The target is a universal stress protein.

Target sequence: MVEKRVVVGIDGAGDSESAIRWGAVEAAAHGVGLHLVHAFVWAEFRVPTGPSDAAPGLRAAADKIVADALDLARTFEPRVAVTADRVDGFSSPVLLAESRNAELIVIGSRDAGRALGLLVGSTGLELAAHAHCPVVAVRPAEDAVIGNRVVIGYDGSPAADAAVDFGLQYADRHGLVARIVTVRSEDEDEVASPLQTRPGTQAAEVVQVSGHPAELLLEWSADAQLLVVGSRGRGGFAGLLLGSVSQTVLHQAPCPVAVIPTSALDSHPTR

Starting binder sequence: SSFMLEGLSPEEQQEILELFGQIFQALEEGNIEEAKRLRAQLKEKLPHLEGRPREVVSNFVNLFRVMIEAQQ

In silico complex, binder last:
């Protein structure tokens, strides 16, 4: 079995630097390697659209994108083992295949343009919906949030349980304060809070609020270094793989967002 | 397999493919300023694209940038 690595999707755009930096730092924190993936649909370019001798220039340009990304990763974390691949195909299927054996996947934001404020486009949403590991979307943003918190959304669902585990471990690895935001409706039964009996939550700030979950999570994450949510919430529709809260925070969060699948609970490594 | 710009109207596909060809021609001729101008036009399409067509165009925008830089 190949040792799990942090995987970063790259495309040579300027915001790839933020994704590479985040991934390299996280690989170092996990004590694992870093793998950079550049997906390119080379095979489909064989459609006769111009001189066939243009292909070597495109291949050389793709190779340079990969080489530059490797150099950058080594600058950020010289002690992390880093590898890279140029893979024929669209990024979502390629990264989904990587997700089966990845510790987590990091993707950058889309270029500036379509509807201000979007962190990811439909391709990034597809990855977050189907990945077999945590997916982290980062902004090319100038400044990381300067706070010292990891904010975790919790609604009692299995994916939210996985999000709590991820967020607490992340906070511990990085010396941050975990803040668990539980959003309840007025109609919820009074039940012993699963968080109060859950190992590791005693060191966390637990906030219980009423209202609209996505709005409250965005508000409470204004000073967060990371917002962590499960891929689905309570009572999701059959066939919906990504809940409305996760879609909203992936679009609008001012900080990196980690989306944690339910399957992450079943694949916890014992190393 | 599907054409890599599927999902766009035939007019949009033709416009993008024409830009690809014009950029390749400008680079072959060493006309770097024209290649830059045409790449800027191509890049302006990204905010209006989604899904796989957007990914294709974004990849070419980045590859053309690298190719232009190599000639400077």

All structures and binding effects described here were computed, and none was measured.

## Design 1: E50R and V66T

In the starting binder, loop residue E50 formed a salt bridge with target R110, and V66 in helix 3 rested against target A61, K64 and I65. Replacing both was predicted to impair binding severely, so the starting binder remained the working design. No reliable placement on the target emerged. Arginine may have turned an attraction to R110 into repulsion, and threonine put a hydroxyl into a largely nonpolar contact, but the effects could not be separated.

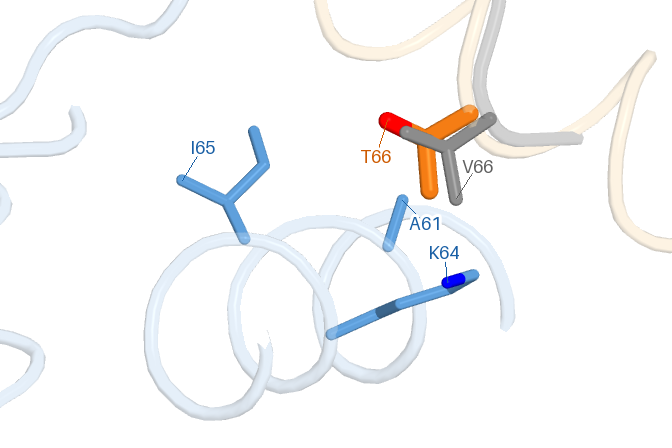
V66T beside target A61, K64 and I65, with the old side chain gray, the new one orange and target residues blue. These views use one predicted model apiece and draw its polar contacts as dashes; the text follows the consensus of the predictions, so the two can differ.

## Design 2: M4P and N59H

Binder M4, in the N-terminal loop, lay against target E44, and N59 in helix 3 met target F40. The pair was predicted to improve binding, and this became the working design. P4 contacted target F45, while H59 reached both F40 and V41. Binder V56 also gained F45, though R54 drew back from target R110. The two rings may have covered this hydrophobic patch better.

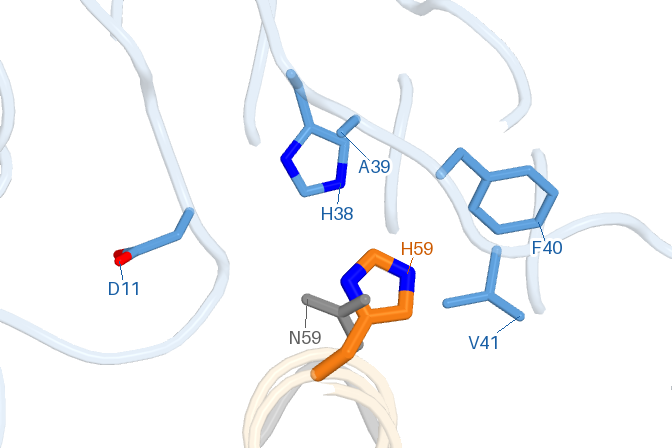
N59H with target D11, H38, A39, F40 and V41.

## Design 3: L17M and F60M

L17 in binder helix 1 only grazed target F45, whereas F60 in helix 3 sat against F45 and L58. The methionines were predicted to stabilize the complex and were both carried forward. M17 reached target V47, and M60 lay between target W42 and L58. Binder E55 gained target V41, and binder F20 lost F45. Flexible, nonpolar side chains probably adapted well to this aromatic surface.

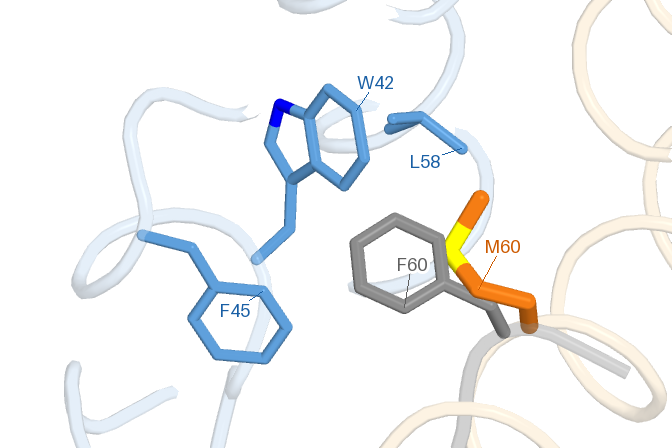
F60M with target W42, F45 and L58.

## Design 4: F3Y, P4Q and F20Y

Binder F3 and P4 touched target V47 and F45, respectively, while F20 in helix 1 had no lasting partner. Together the replacements were predicted to be very harmful, and they were dropped. Y3 only brushed target E44, Q4 moved to W42, and Y20 made slight contact with W42. All three added polarity near a hydrophobic patch, a plausible shared cost.

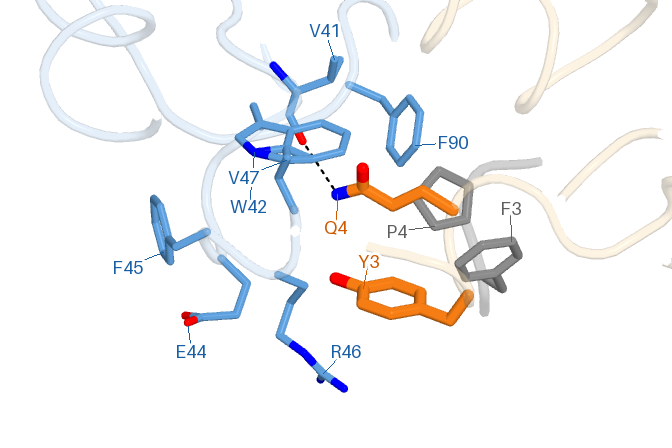
P4Q and F3Y with target V41, W42, E44, F45, R46, V47 and F90.

## Design 5: F24L and E50S

F24 in binder helix 1 leaned on target A54 and L58, and E50 no longer had a steady partner in the working design. The changes were predicted to be harmless but brought no gain, so neither was kept. L24 retained A54 without L58, and S50 stayed free of the target. A smaller hydrophobic residue apparently sufficed at 24.

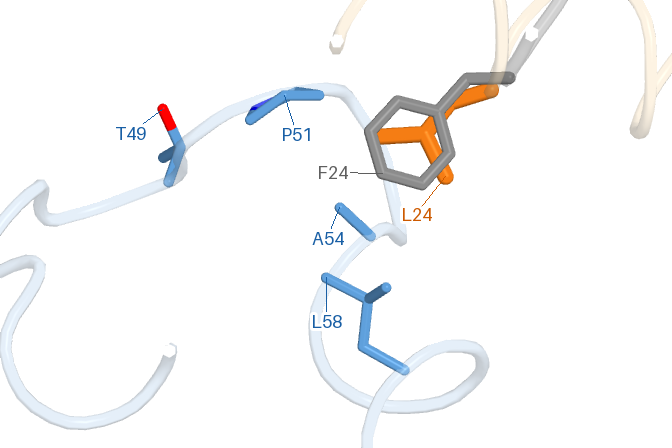
F24L with target T49, P51, A54 and L58.

## Design 6: M60Y and M67Y

In helix 3, binder M60 contacted target W42 and L58, and M67 covered target G57. The tyrosines were predicted to destabilize the complex greatly, and the working design stood. Y60 hydrogen-bonded to the backbone of target V41 and A43 and touched A43, F45 and L58, while Y67 stayed on G57. The binder shifted, forming other contacts with F45 and L58, but its P4 and V56 lost F45 and its E55 lost V41. The bulky rings may have forced a poorer overall fit despite the new hydrogen bonds.

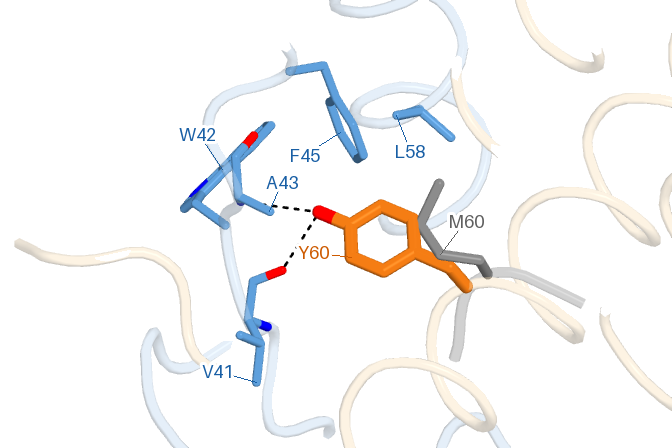
M60Y with target V41, W42, A43, F45 and L58.

## Design 7: F24M and H59L

Binder F24 touched target A54 and L58. H59 lay against target F40 and V41 and, in the working design, also hydrogen-bonded to the V41 backbone. This pair was predicted to impair binding and was set aside. M24 contacted target T49 and A54, and binder E55 lost V41. L59 kept both neighbors but could not make the hydrogen bond, which may explain the decline.

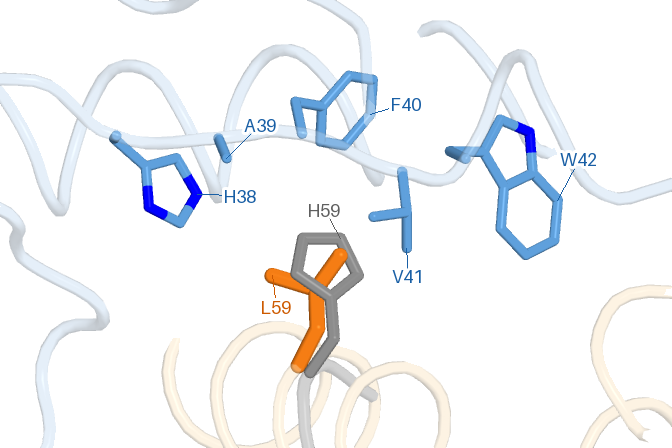
H59L with target H38, A39, F40, V41 and W42.

## Design 8: H59M and V66M

These replacements removed binder H59 from target F40 and V41, and binder V66 from target A61, K64 and I65. A large loss of binding was predicted, and neither was adopted. The binder's position became too uncertain to assign contacts. Methionine lacks histidine's hydrogen-bonding nitrogens and may be too long for the site at 66.

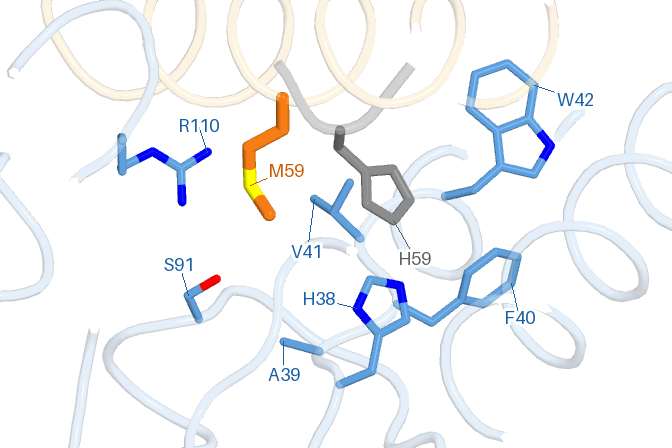
H59M with target H38, A39, F40, V41, W42, S91 and R110.

## Design 9: E50K, E55V and V66Q

Binder E50 had no stable contact, and V66 met target A61, K64 and I65. E55 in helix 3 touched target V41 and F90 and hydrogen-bonded to the side chain and backbone of S91. The combination was predicted to be strongly destabilizing and was discarded. No dependable complex was obtained. Valine could not have kept the S91 bonds, though added positive charge near R110 or a polar residue at 66 could also have contributed.

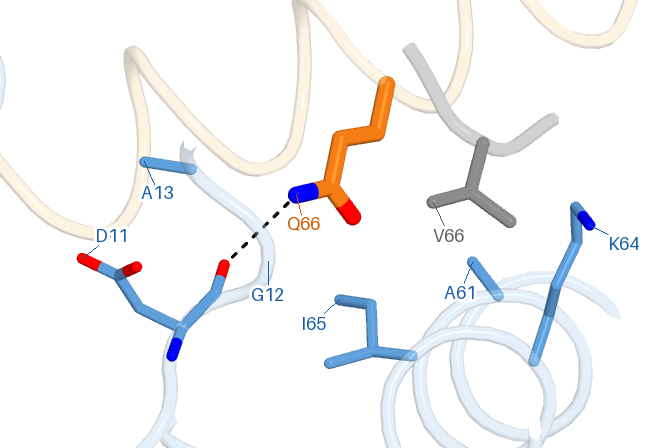
V66Q with target D11, G12, A13, A61, K64 and I65.

## Design 10: F20Y and L63I

Binder F20 lacked a steady contact, while L63 in helix 3 nestled among target F40, L58, A61 and A62. Predicted binding was severely impaired, leaving the working design unchanged. Y20 met target W42, and I63 lost F40. Binder H59 lost its hydrogen bond and M60 traded L58 for F45, although G51 gained a backbone hydrogen bond with target S122. Isoleucine branches closer to the backbone than leucine and may have fitted the pocket poorly.

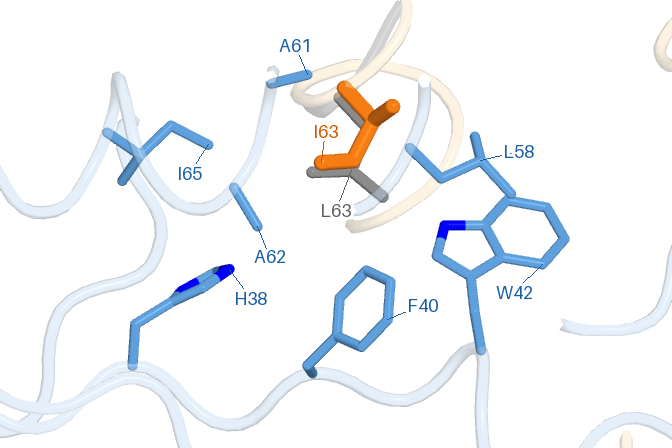
L63I with target H38, F40, W42, L58, A61, A62 and I65.

## Design 11: R54P and L63I

R54 in binder helix 3 skimmed target R110, D111 and A112, and L63 occupied the pocket beside target F40. These replacements were predicted to be harmful and were not retained. P54 had no lasting contact, and I63 kept only A61 and A62. Amid other rearrangements, binder R52 and V56 lost target F90. Proline may have disturbed the helix, adding to a poorer fit at 63.

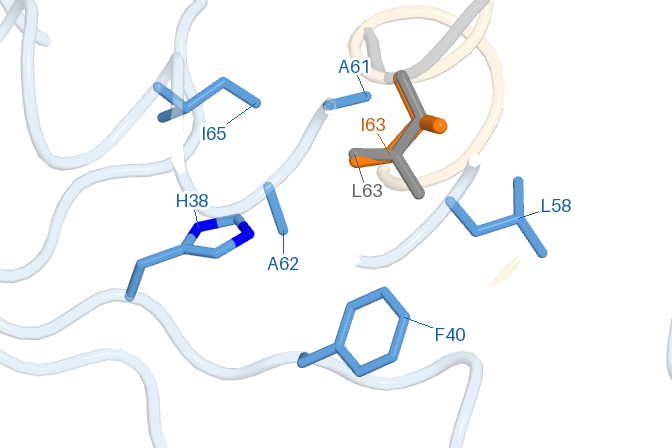
L63I with target H38, F40, L58, A61, A62 and I65.

## Design 12: P47M and N62V

P47 in binder helix 2 lightly touched target A115 and L116, and N62 in helix 3 hydrogen-bonded to the backbone of target D11. The predicted effect on binding was neutral, and the working design stayed. M47 had no steady partner, while V62 rested on target G12. Binder F3 and F20 gained target F45, and P4 gained F90, perhaps offsetting the lost hydrogen bond.

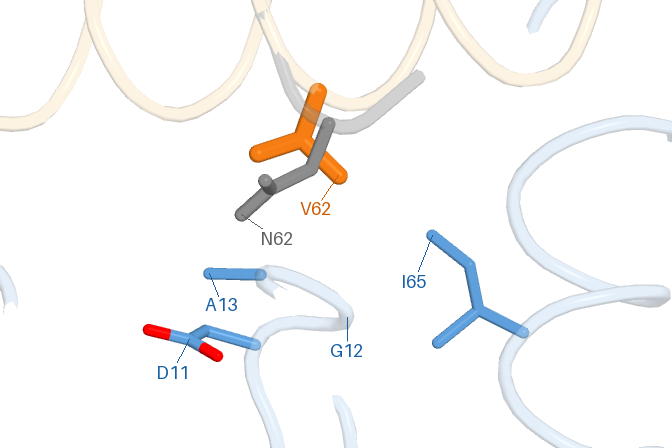
N62V with target D11, G12, A13 and I65.

## Design 13: E50Q and L63I

Binder E50 was free of stable contacts, and L63 touched target F40, L58, A61 and A62. The pair was predicted to destabilize the complex and was rejected. Q50 found no partner, binder F20 gained target F45, and I63 again missed F40. Every design with I63 lost that contact and fared worse, making it the likelier cause, though it was never tested alone.

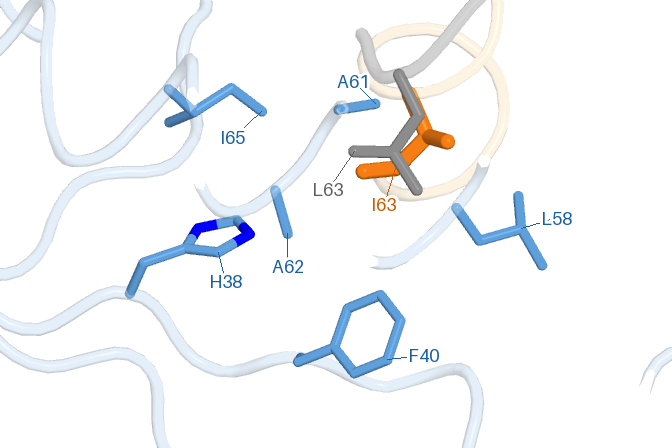
L63I with target H38, F40, L58, A61, A62 and I65.

## Design 14: F24E and H59L

Binder F24 lay on target A54 and L58, and H59 combined contact with target F40 and V41 with its hydrogen bond. Changing both was predicted to impair binding, so both original residues stayed. E24 only grazed L58, and L59 again kept its neighbors without the bond, while binder E55 settled against target S91. The missing bond and a charge beside a nonpolar surface were both plausible costs.

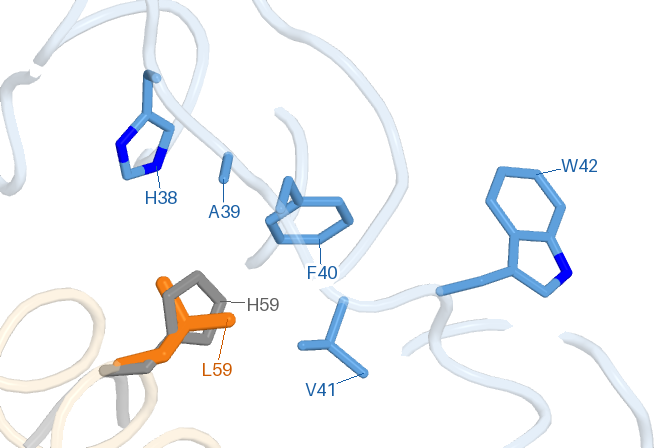
H59L with target H38, A39, F40, V41 and W42.

## Design 15: E6A, R54F and A70E

Binder E6 in the N-terminal loop and A70 in helix 3 had no steady contacts, and R54 only skimmed target R110, D111 and A112. The set was predicted to be helpful and became the working design. F54 lay against target R110 and R114, E70 met target K64, and A6 stayed free. Binder F3 also gained target F45. Phenylalanine probably relieved charge repulsion while offering the arginines an aromatic face, and glutamate complemented the lysine, but no single replacement could be credited.

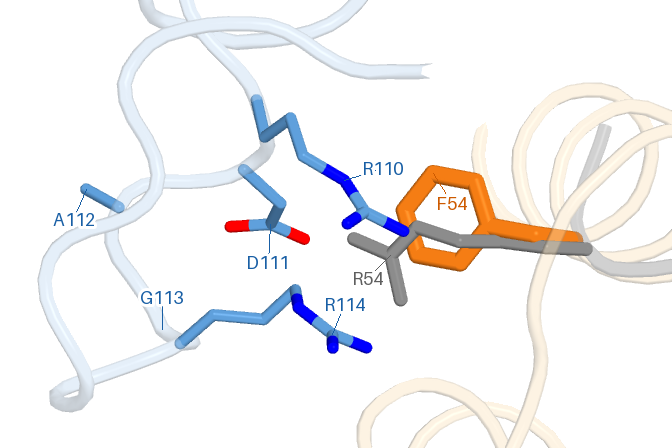
R54F with target R110, D111, A112, G113 and R114.

## The final design

Design 15 was the best overall, with a confidently modelled interface and a large predicted improvement over the starting binder. It carried M4P, E6A, L17M, R54F, N59H, F60M and A70E.

Final binder sequence: SSFPLAGLSPEEQQEIMELFGQIFQALEEGNIEEAKRLRAQLKEKLPHLEGRPFEVVSHMVNLFRVMIEEQQ

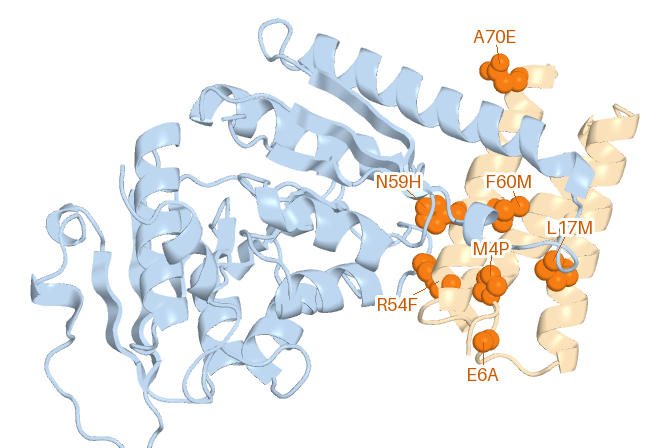
The final complex, with the target pale blue, the binder pale orange and side chains that differ from the start as orange spheres.

## What the target wants

Because replacements were always combined, preferences at single positions remain inferences. The predictions favor an interface carried by binder helix 3, with leucine at 63 among target F40, L58, A61 and A62, flexible methionine at 60 by W42 and L58, and compact valine at 66 by A61, K64 and I65. They favor histidine at 59 beside target V41, although its hydrogen bond was not seen in the final complex, and glutamate at 55 bonding to target S91.

Around this core, the predictions favor nonpolar binder residues at 3, 4, 17, 20 and 24 over target W42, F45, A54 and L58, an aromatic ring at 54 against R110 and R114, and an acid at 70 near K64. Binder positions 47 and 62 appeared more tolerant.

The predictions argue against isoleucine at binder position 63, leucine or methionine at 59, and polar or longer residues at 66. Designs with tyrosine at 20 or at 60 and 67, proline at 54, glutamate at 24, or positive charge at 50 also fared worse.